# Side-chain swaps in a minibinder against PevD1

The target was the effector protein PevD1 from Verticillium dahliae.

Target sequence: APASPGSTGAPPDPNMYENIDIADFNVRKGEDGTIKYVNFKLSGDDADGLLCEAQNPGLPSNVITCGESKYRFALSSGKQYEFALSLYHELGLAVGFYGTGEIFTHCRAGGLGDFICQQQNPTTIVIDSLPDAPAEA

Starting minibinder sequence: NNLVINGVKDPRFQRLFREFLAFLEERGFPNIAFYEAMEEAGDDPEEQRRIMRTFLEEMMGNLRRTHSAGRLSDEDYRRLMAMAEEAMRMLEAQ

The two are predicted to dock like this:
């Protein structure tokens, strides 16, 4: 059964999770493929429309904090779609929810050789308290 | 990471704690909030010790939960818990 969202200050139940709604995800990339800007709005248990953004983040990016919050993201290439987001909701020093999802985008010319890639569908990424399984060797 | 540990000078503690963090990261534990807290603590050894103690306590709980959920092997669980317990003992000896 799906876990209920946990309370702040208690260790998370291993079956607990948080649904993160991603809205307005967009990327500007240069003609050489360099990512110039990424931004999106994040909504979850402790945020409603929180702006997450970075200039020149790289692909894959480092982990980037959203504003003055406990939410973080990292941008990477997706397996099925061009872009993926890893999301982090830190609840304590060693307690948090984490997860990765892909964002379906459509890219259009943005002038001067740039492309603007915009989110096409409502997207929810599930994050939970368990680490990702190790990659099979 | 260029983690600076001023809270415990013993080189055995420093090696153990860095190995613990590396092992955790190989198993998918990101440790981001811990690194941020240690950076904020700067050179303050008392604050570093408080942060490391809280991290170890929370991480032992996280390891128990992860192992219980079947997401951490028995061998990795035992080794990580042993490292955490040893680090805690050395930290408390300060």
């Amino acid at each position: 059964a799906p876990a209920s969202p946990g309370s702040t200050g208690a260790p998370p139940d291993p079956n607990m999770y948080e649904n993160i709604d991603i809205a307005d995800f967009n990327v500007r990339k240069g003609e050489d493929g360099t990512i110039k800007y990424v931004n999106f709005k994040l909504s979850g248990d402790d945020a409603d429309g929180l702006l997450c953004e970075a200039q020149n983040p790289g692909l894959p990016s480092n982990v980037i904090t959203c504003g003055e919050s406990k939410y973080r993201f990292a941008l990477s290439s997706g397996k099925q779609y061009e872009f993926a987001l890893s999301l982090y909701h830190e609840l304590g020093l060693a307690v948090g929810f984490y997860g990765t999802g892909e964002i379906f985008t459509h890219c259009r010319a943005g002038g001067l050789g740039d492309f603007i890639c915009q989110q096409q569908n409502p997207t929810t990424i599930v994050i939970d308290s368990l680490p990702d399984a190790p990659a099979e060797a | 990471n260029n983690l600076v540990i001023n809270g415990v000078k013993d080189p055995r503690f420093q090696r153990l704690f860095r190995e613990f963090l590396a092992f955790l990261e190989e198993r998918g534990f990101p440790n981001i909030a811990f690194y941020e807290a240690m950076e904020e603590a700067g050179d303050d050894p008392e604050e570093q010790r408080r942060i490391m103690r809280t991290f170890l306590e929370e991480m032992m709980g996280n390891l128990r939960r992860t192992h219980s959920a079947g997401r951490l092997s028995d061998e990795d669980y035992r080794r990580l818990m042993a490292m955490a317990e040893e680090a805690m003992r050395m930290l408390e000896a300060q």

All structures and binding effects described here were predicted by computation, and none was measured in a laboratory.

## Ile51 to Val

Swapping Ile51 to Val, in helix 3 of the binder, gave what was probably a poorer predicted binder. Either side chain only grazed the target's Leu93, but the binder shifted on the target. Its Pro30 gained contacts, while its Ile32 left target Tyr88, its Glu36 lost a salt bridge to target Arg72, and its Glu58 lost a hydrogen bond to the Leu93 backbone. The smaller valine may therefore have acted indirectly, through the binder's placement. The starting design remained the current lead.

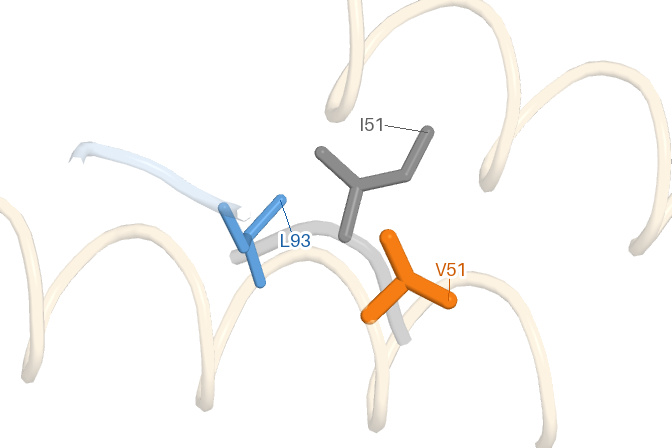
The Ile51 to Val swap, with the old side chain in gray, the new one in orange and target Leu93 in blue. Each close-up shows one of several predicted models, with close polar atoms joined by dashes; the description keeps to bonds found in a majority of the models.

## Ala22 to Arg and Ser68 to Ala

Together, Ala22 to Arg in helix 1 and Ser68 to Ala in helix 3 left predicted affinity essentially unchanged. Neither position held a stable contact with the target before or after. Binder Arg71 formed new hydrogen bonds to the backbone of target Pro5 and Gly6, without evident benefit, and the swaps were not kept.

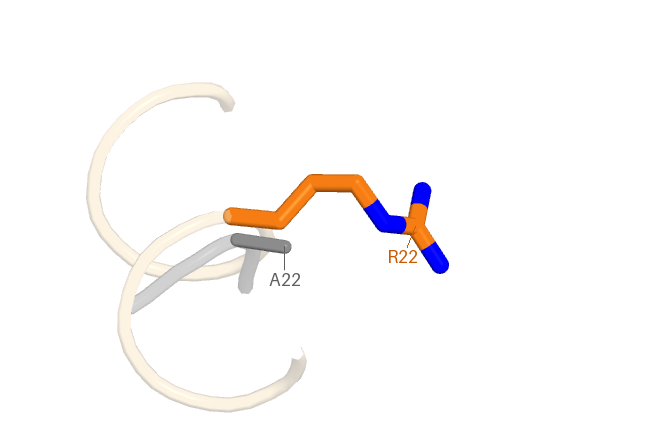
The Ala22 to Arg swap, with no target residue near enough to be drawn.

## Arg65 to Gln

The helix 3 swap Arg65 to Gln was predicted neither to strengthen nor to weaken binding appreciably. The arginine had rested against target Pro11 and Pro14, whereas the glutamine lay against target Met16 and hydrogen-bonded to target Ser129. One set of contacts apparently replaced another of similar worth, and the current lead stood.

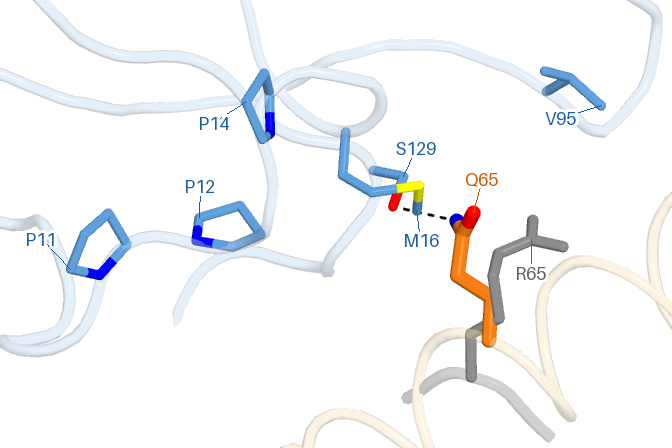
The Arg65 to Gln swap among target Pro11, Pro12, Pro14, Met16, Val95 and Ser129.

## Ala33 to Pro and Ala82 to Glu

A mutant carrying Ala33 to Pro in helix 2 and Ala82 to Glu in helix 4 had about the same predicted affinity as the current lead. The proline kept alanine's contact with target Leu93 and added one with target Glu90, while position 82 stayed out of the interface. The binder also shifted, separating its Ile32 from target Tyr88 and breaking the hydrogen bond from its Arg71 to the backbone of target Pro131. Gains and losses may have cancelled, and the mutant was set aside.

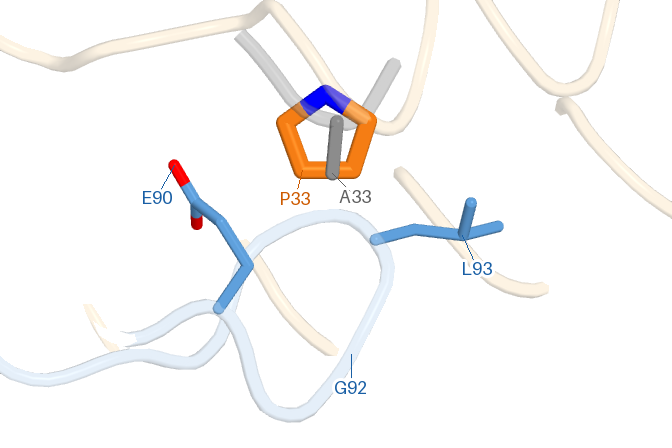
The Ala33 to Pro swap beside target Glu90, Gly92 and Leu93.

## Asn62 to Thr, His67 to Arg and Ala82 to Glu

Combining Asn62 to Thr and His67 to Arg in helix 3 with Ala82 to Glu in helix 4 produced a far better predicted binder. Threonine preserved the hydrogen bond that asparagine had made to the backbone of target Ala94, and positions 67 and 82 had no lasting target contact in either form.

The clearest changes lay elsewhere. Binder Pro30 now met target Glu90, and binder Ile32 exchanged target Tyr88 for Arg72 while its backbone hydrogen-bonded to Glu90. Backbone NH groups at the start of a helix lack partners within it and suit a carboxylate well, so better seating of helix 2 plausibly contributed. No single swap could be credited, and all three were carried forward in the current lead.

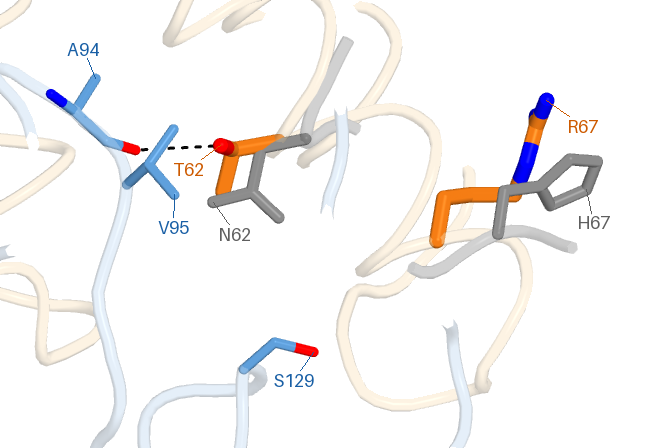
The Asn62 to Thr and His67 to Arg swaps, with target Ala94, Val95 and Ser129.

## Ile32 to Tyr and Arg71 to Leu

Ile32 to Tyr in helix 2, paired with Arg71 to Leu in the loop after helix 3, was expected to reduce affinity sharply. The tyrosine still touched target Val63, but traded target Arg72 for Tyr88 and lost the backbone hydrogen bond to target Glu90. The leucine stayed against target Leu130, yet its nonpolar side chain could not reproduce arginine's hydrogen bond to that residue's backbone or its salt bridge to target Asp128. Either swap could have been costly, and both were discarded.

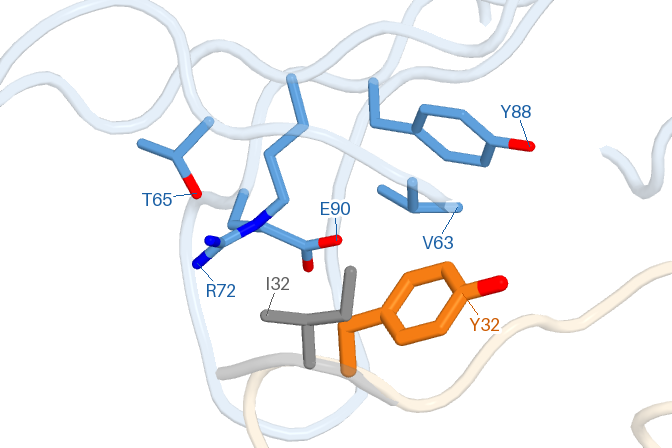
The Ile32 to Tyr swap among target Val63, Thr65, Arg72, Tyr88 and Glu90.

## Ala33 to Pro

Made alone on the current lead, Ala33 to Pro was predicted to weaken binding greatly. In this background the backbone of Ala33, early in helix 2, hydrogen-bonded to target Glu90, and proline has no amide hydrogen to donate. The ring touched target Glu90 and Leu93, but binder positions 32 and 33 both lost their bonds to Glu90. Binder Glu36 also lost its salt bridge to target Lys70 and approached the like charge of Glu90.

The starting design had lacked those backbone bonds, which may explain why the earlier mutant tolerated proline. The current lead kept its alanine.

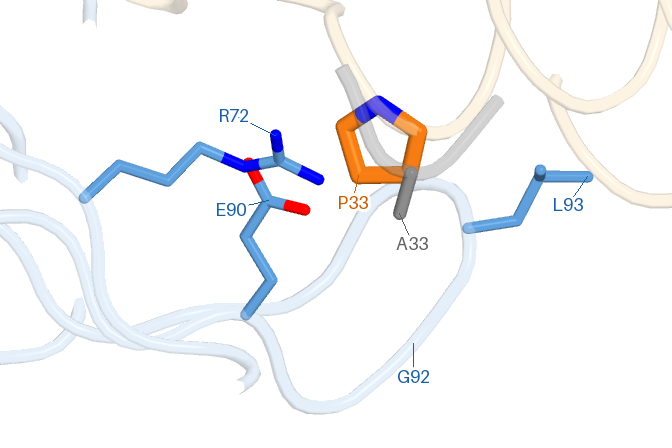
The Ala33 to Pro swap with target Arg72, Glu90, Gly92 and Leu93.

## Phe29 to Tyr and Ala37 to Val

With Phe29 to Tyr in the loop before helix 2 and Ala37 to Val within that helix, predicted affinity was much lower. Tyrosine lay against target Pro131 as phenylalanine had, and valine made fuller contact with target Leu93 than alanine. However, binder Pro30, Ile32 and Ala33 each lost an interaction with target Glu90, including both backbone hydrogen bonds. Added bulk at either site may have displaced the start of the helix. Neither swap was retained.

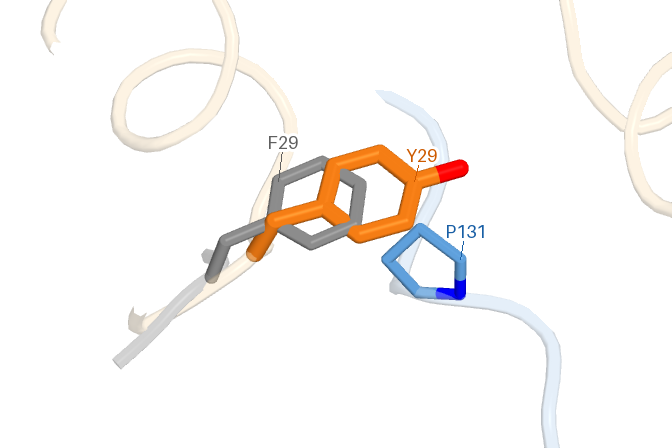
The Phe29 to Tyr swap next to target Pro131.

## Pro30 to Trp, Phe34 to Trp and Thr62 to Val

The mutant with Pro30 to Trp in the same loop, Phe34 to Trp in helix 2 and Thr62 to Val in helix 3 was a far poorer predicted binder. Trp30 kept proline's contacts with target Tyr88, Glu90 and Tyr98, added hydrogen bonds to the latter two, and reached target Val63, which binder Ile32 vacated. Position 34 only brushed target Leu93 in either form. Val62 touched target Val95 but, lacking threonine's hydroxyl, made no hydrogen bond to the backbone of target Ala94.

That lost bond, or the loss of proline's rigidity, may have outweighed the new contacts, although the causes could not be separated. The current lead was unchanged.

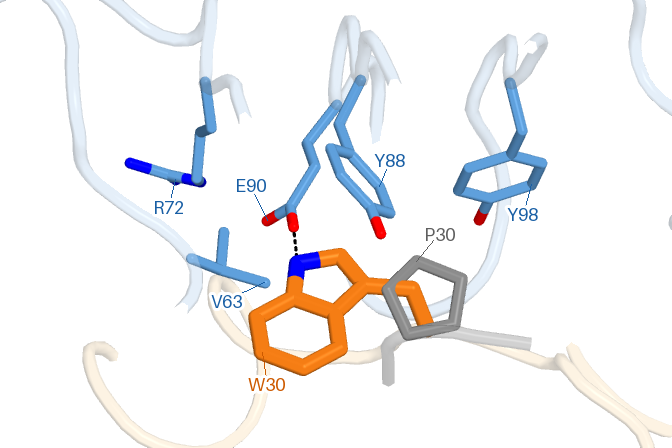
The Pro30 to Trp swap among target Val63, Arg72, Tyr88, Glu90 and Tyr98.

## Ala33 to Pro and Ala87 to Leu

Pairing Ala33 to Pro in helix 2 with Ala87 to Leu in helix 4 lowered predicted affinity steeply. Neither residue at position 87 engaged the target. As with the proline alone, both backbone hydrogen bonds to target Glu90 and the salt bridge to target Lys70 disappeared. The leucine evidently offered no rescue, and the pair was dropped.

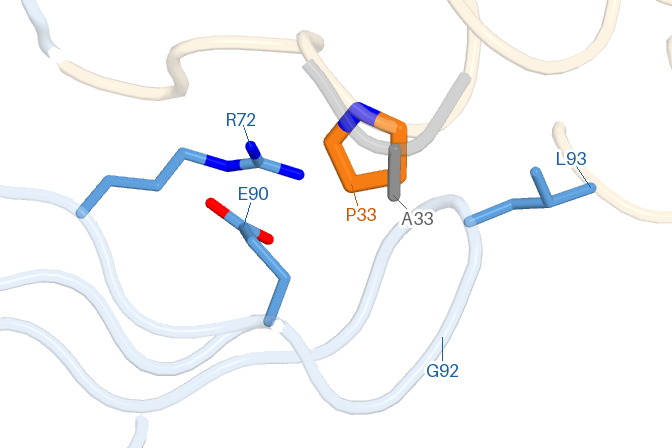
The Ala33 to Pro swap near target Arg72, Glu90, Gly92 and Leu93.

## Ile32 to Tyr

On its own, the helix 2 swap Ile32 to Tyr was predicted to weaken binding severely. The ring again lay against target Val63 and Tyr88, where isoleucine had spanned Val63 and Arg72. The binder lost both backbone bonds to target Glu90, along with the bridge from its Glu36 to target Lys70, suggesting that the ring was too large for the helix to stay seated. Tyrosine thus sufficed for a large loss, leaving the separate cost of Arg71 to Leu unknown. Isoleucine was retained.

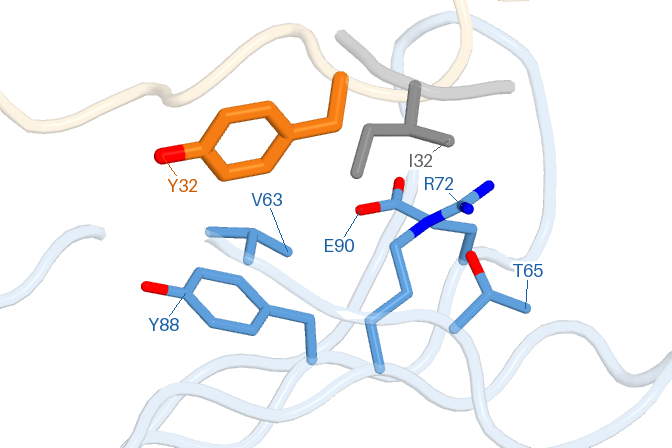
The Ile32 to Tyr swap with target Val63, Thr65, Arg72, Tyr88 and Glu90.

## Arg65 to Val

Changing Arg65 to Val in helix 3 was expected to enhance affinity. In the current lead, the arginine only skimmed target Val95 and Leu130, whereas valine settled against target Pro12 and Pro14. A compact nonpolar side chain plausibly suited these rings better than a long, flexible, charged one. Binder Thr62 also reached Pro12, and binder Arg71 gained a salt bridge to target Asp132, although binder Ala69 left Leu130. This mutant became the current lead.

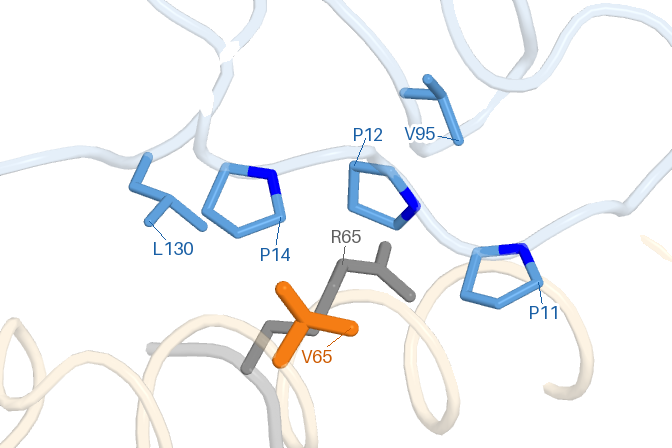
The Arg65 to Val swap among target Pro11, Pro12, Pro14, Val95 and Leu130.

## Arg27 to Met, Phe34 to Met and Gly61 to Trp

Arg27 to Met in helix 1, Phe34 to Met in helix 2 and Gly61 to Trp in helix 3 together made a poorer predicted binder. Met27 loosened arginine's contact with target Pro134, and position 34 remained at the margin of target Leu93. Where glycine had scarcely met the target, Trp61 lay against target Ser4, Ser7 and Pro11. Meanwhile, binder Arg71 lost its hydrogen bond to the backbone of target Leu130 and its bridge to target Asp132. Packing against the target's possibly flexible N-terminal stretch may not have repaid these losses, and the mutant was not adopted.

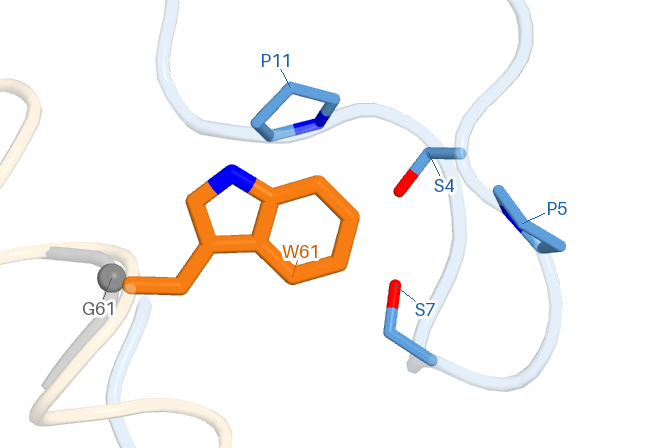
The Gly61 to Trp swap beside target Ser4, Pro5, Ser7 and Pro11.

## Gly28 to Val and Ser73 to Arg

After two loop swaps, Gly28 to Val and Ser73 to Arg, predicted affinity was far lower. Glycine had lightly touched target Tyr88 and Tyr98, whereas valine leaned on target Pro131. Position 73 had no persistent target contact in either form. Binder Pro30 moved off target Glu90 and Tyr98, and binder Ile32 lost its backbone bond to Glu90. Glycine allows backbone angles that valine resists, so an altered loop shape was a likely cause. The current lead stayed in place.

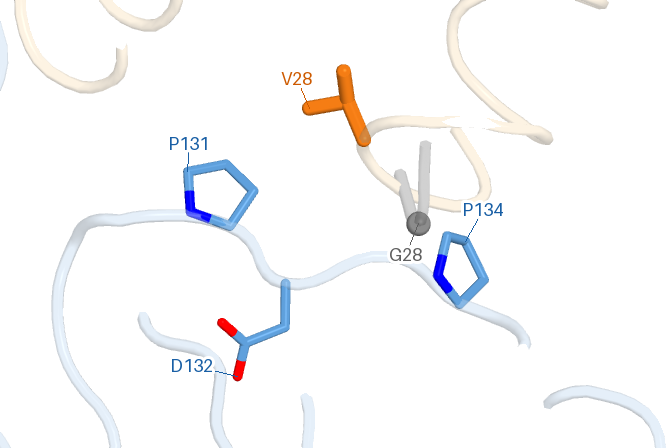
The Gly28 to Val swap, with the old binder laid onto the new pose, near target Pro131, Asp132 and Pro134.

## Arg27 to Met and Ser73 to Arg

Arg27 to Met in helix 1, combined with the loop swap Ser73 to Arg, was predicted to strengthen binding slightly. Arg27 had rested on target Pro134, while methionine only grazed the target from Pro131 to Pro134, and position 73 still had no stable partner there. These contacts did not explain the gain. The result did suggest that the losses in the two preceding mutants arose mainly from their other swaps. Both changes were kept.

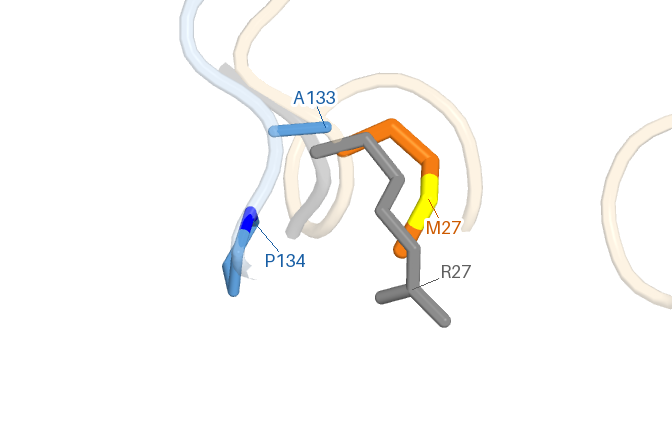
The Arg27 to Met swap next to target Ala133 and Pro134.

## The resulting design and the preferences of PevD1

That mutant was the best design overall and a far better predicted binder than the start, with a confidently modelled interface. It carried Arg27 to Met, Asn62 to Thr, Arg65 to Val, His67 to Arg, Ser73 to Arg and Ala82 to Glu.

Final minibinder sequence: NNLVINGVKDPRFQRLFREFLAFLEEMGFPNIAFYEAMEEAGDDPEEQRRIMRTFLEEMMGTLRVTRSAGRLRDEDYRRLMEMAEEAMRMLEAQ

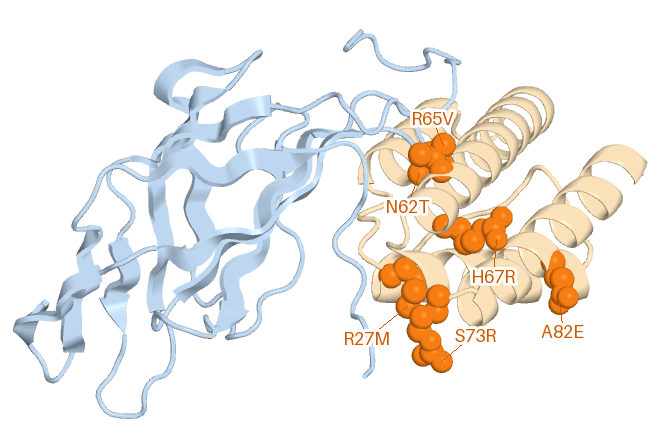
The whole final complex, with the target in pale blue, the binder in pale orange and side chains that differ from the start as orange spheres.

The predictions most consistently favored seating the start of helix 2 on target Glu90, through backbone hydrogen bonds from binder positions 32 and 33. This arrangement used an aliphatic Ile32 against target Val63 and Arg72, and a small Ala33 with a free backbone NH. Alongside them, binder Pro30 lay on target Tyr88, Glu90 and Tyr98, the binder's aromatic Phe29 met target Pro131, and its acidic Glu36 paired with target Lys70 and Arg72.

Along helix 3, the favored design covered target Leu93 and Ala94 with Thr54, Phe55 and Met59, none of which was varied, and bonded to that loop's backbone through the polar Glu58 and Thr62. A compact nonpolar residue at binder position 65 suited target Pro12 and Pro14. The basic side chain of binder Arg71 engaged target Asp128 and Asp132 and the backbone between them.

Once the Glu90 bonds had formed, the predictions disfavored tyrosine at binder position 32 and proline at 33. With less certainty, because the swaps came in combination, they also disfavored replacing Gly28, adding bulk around helix 2 or at position 61, and removing the polar groups at 62 and 71. Extra contacts did not raise predicted affinity in any mutant that gave up the hydrogen bonds to target Glu90 or Ala94.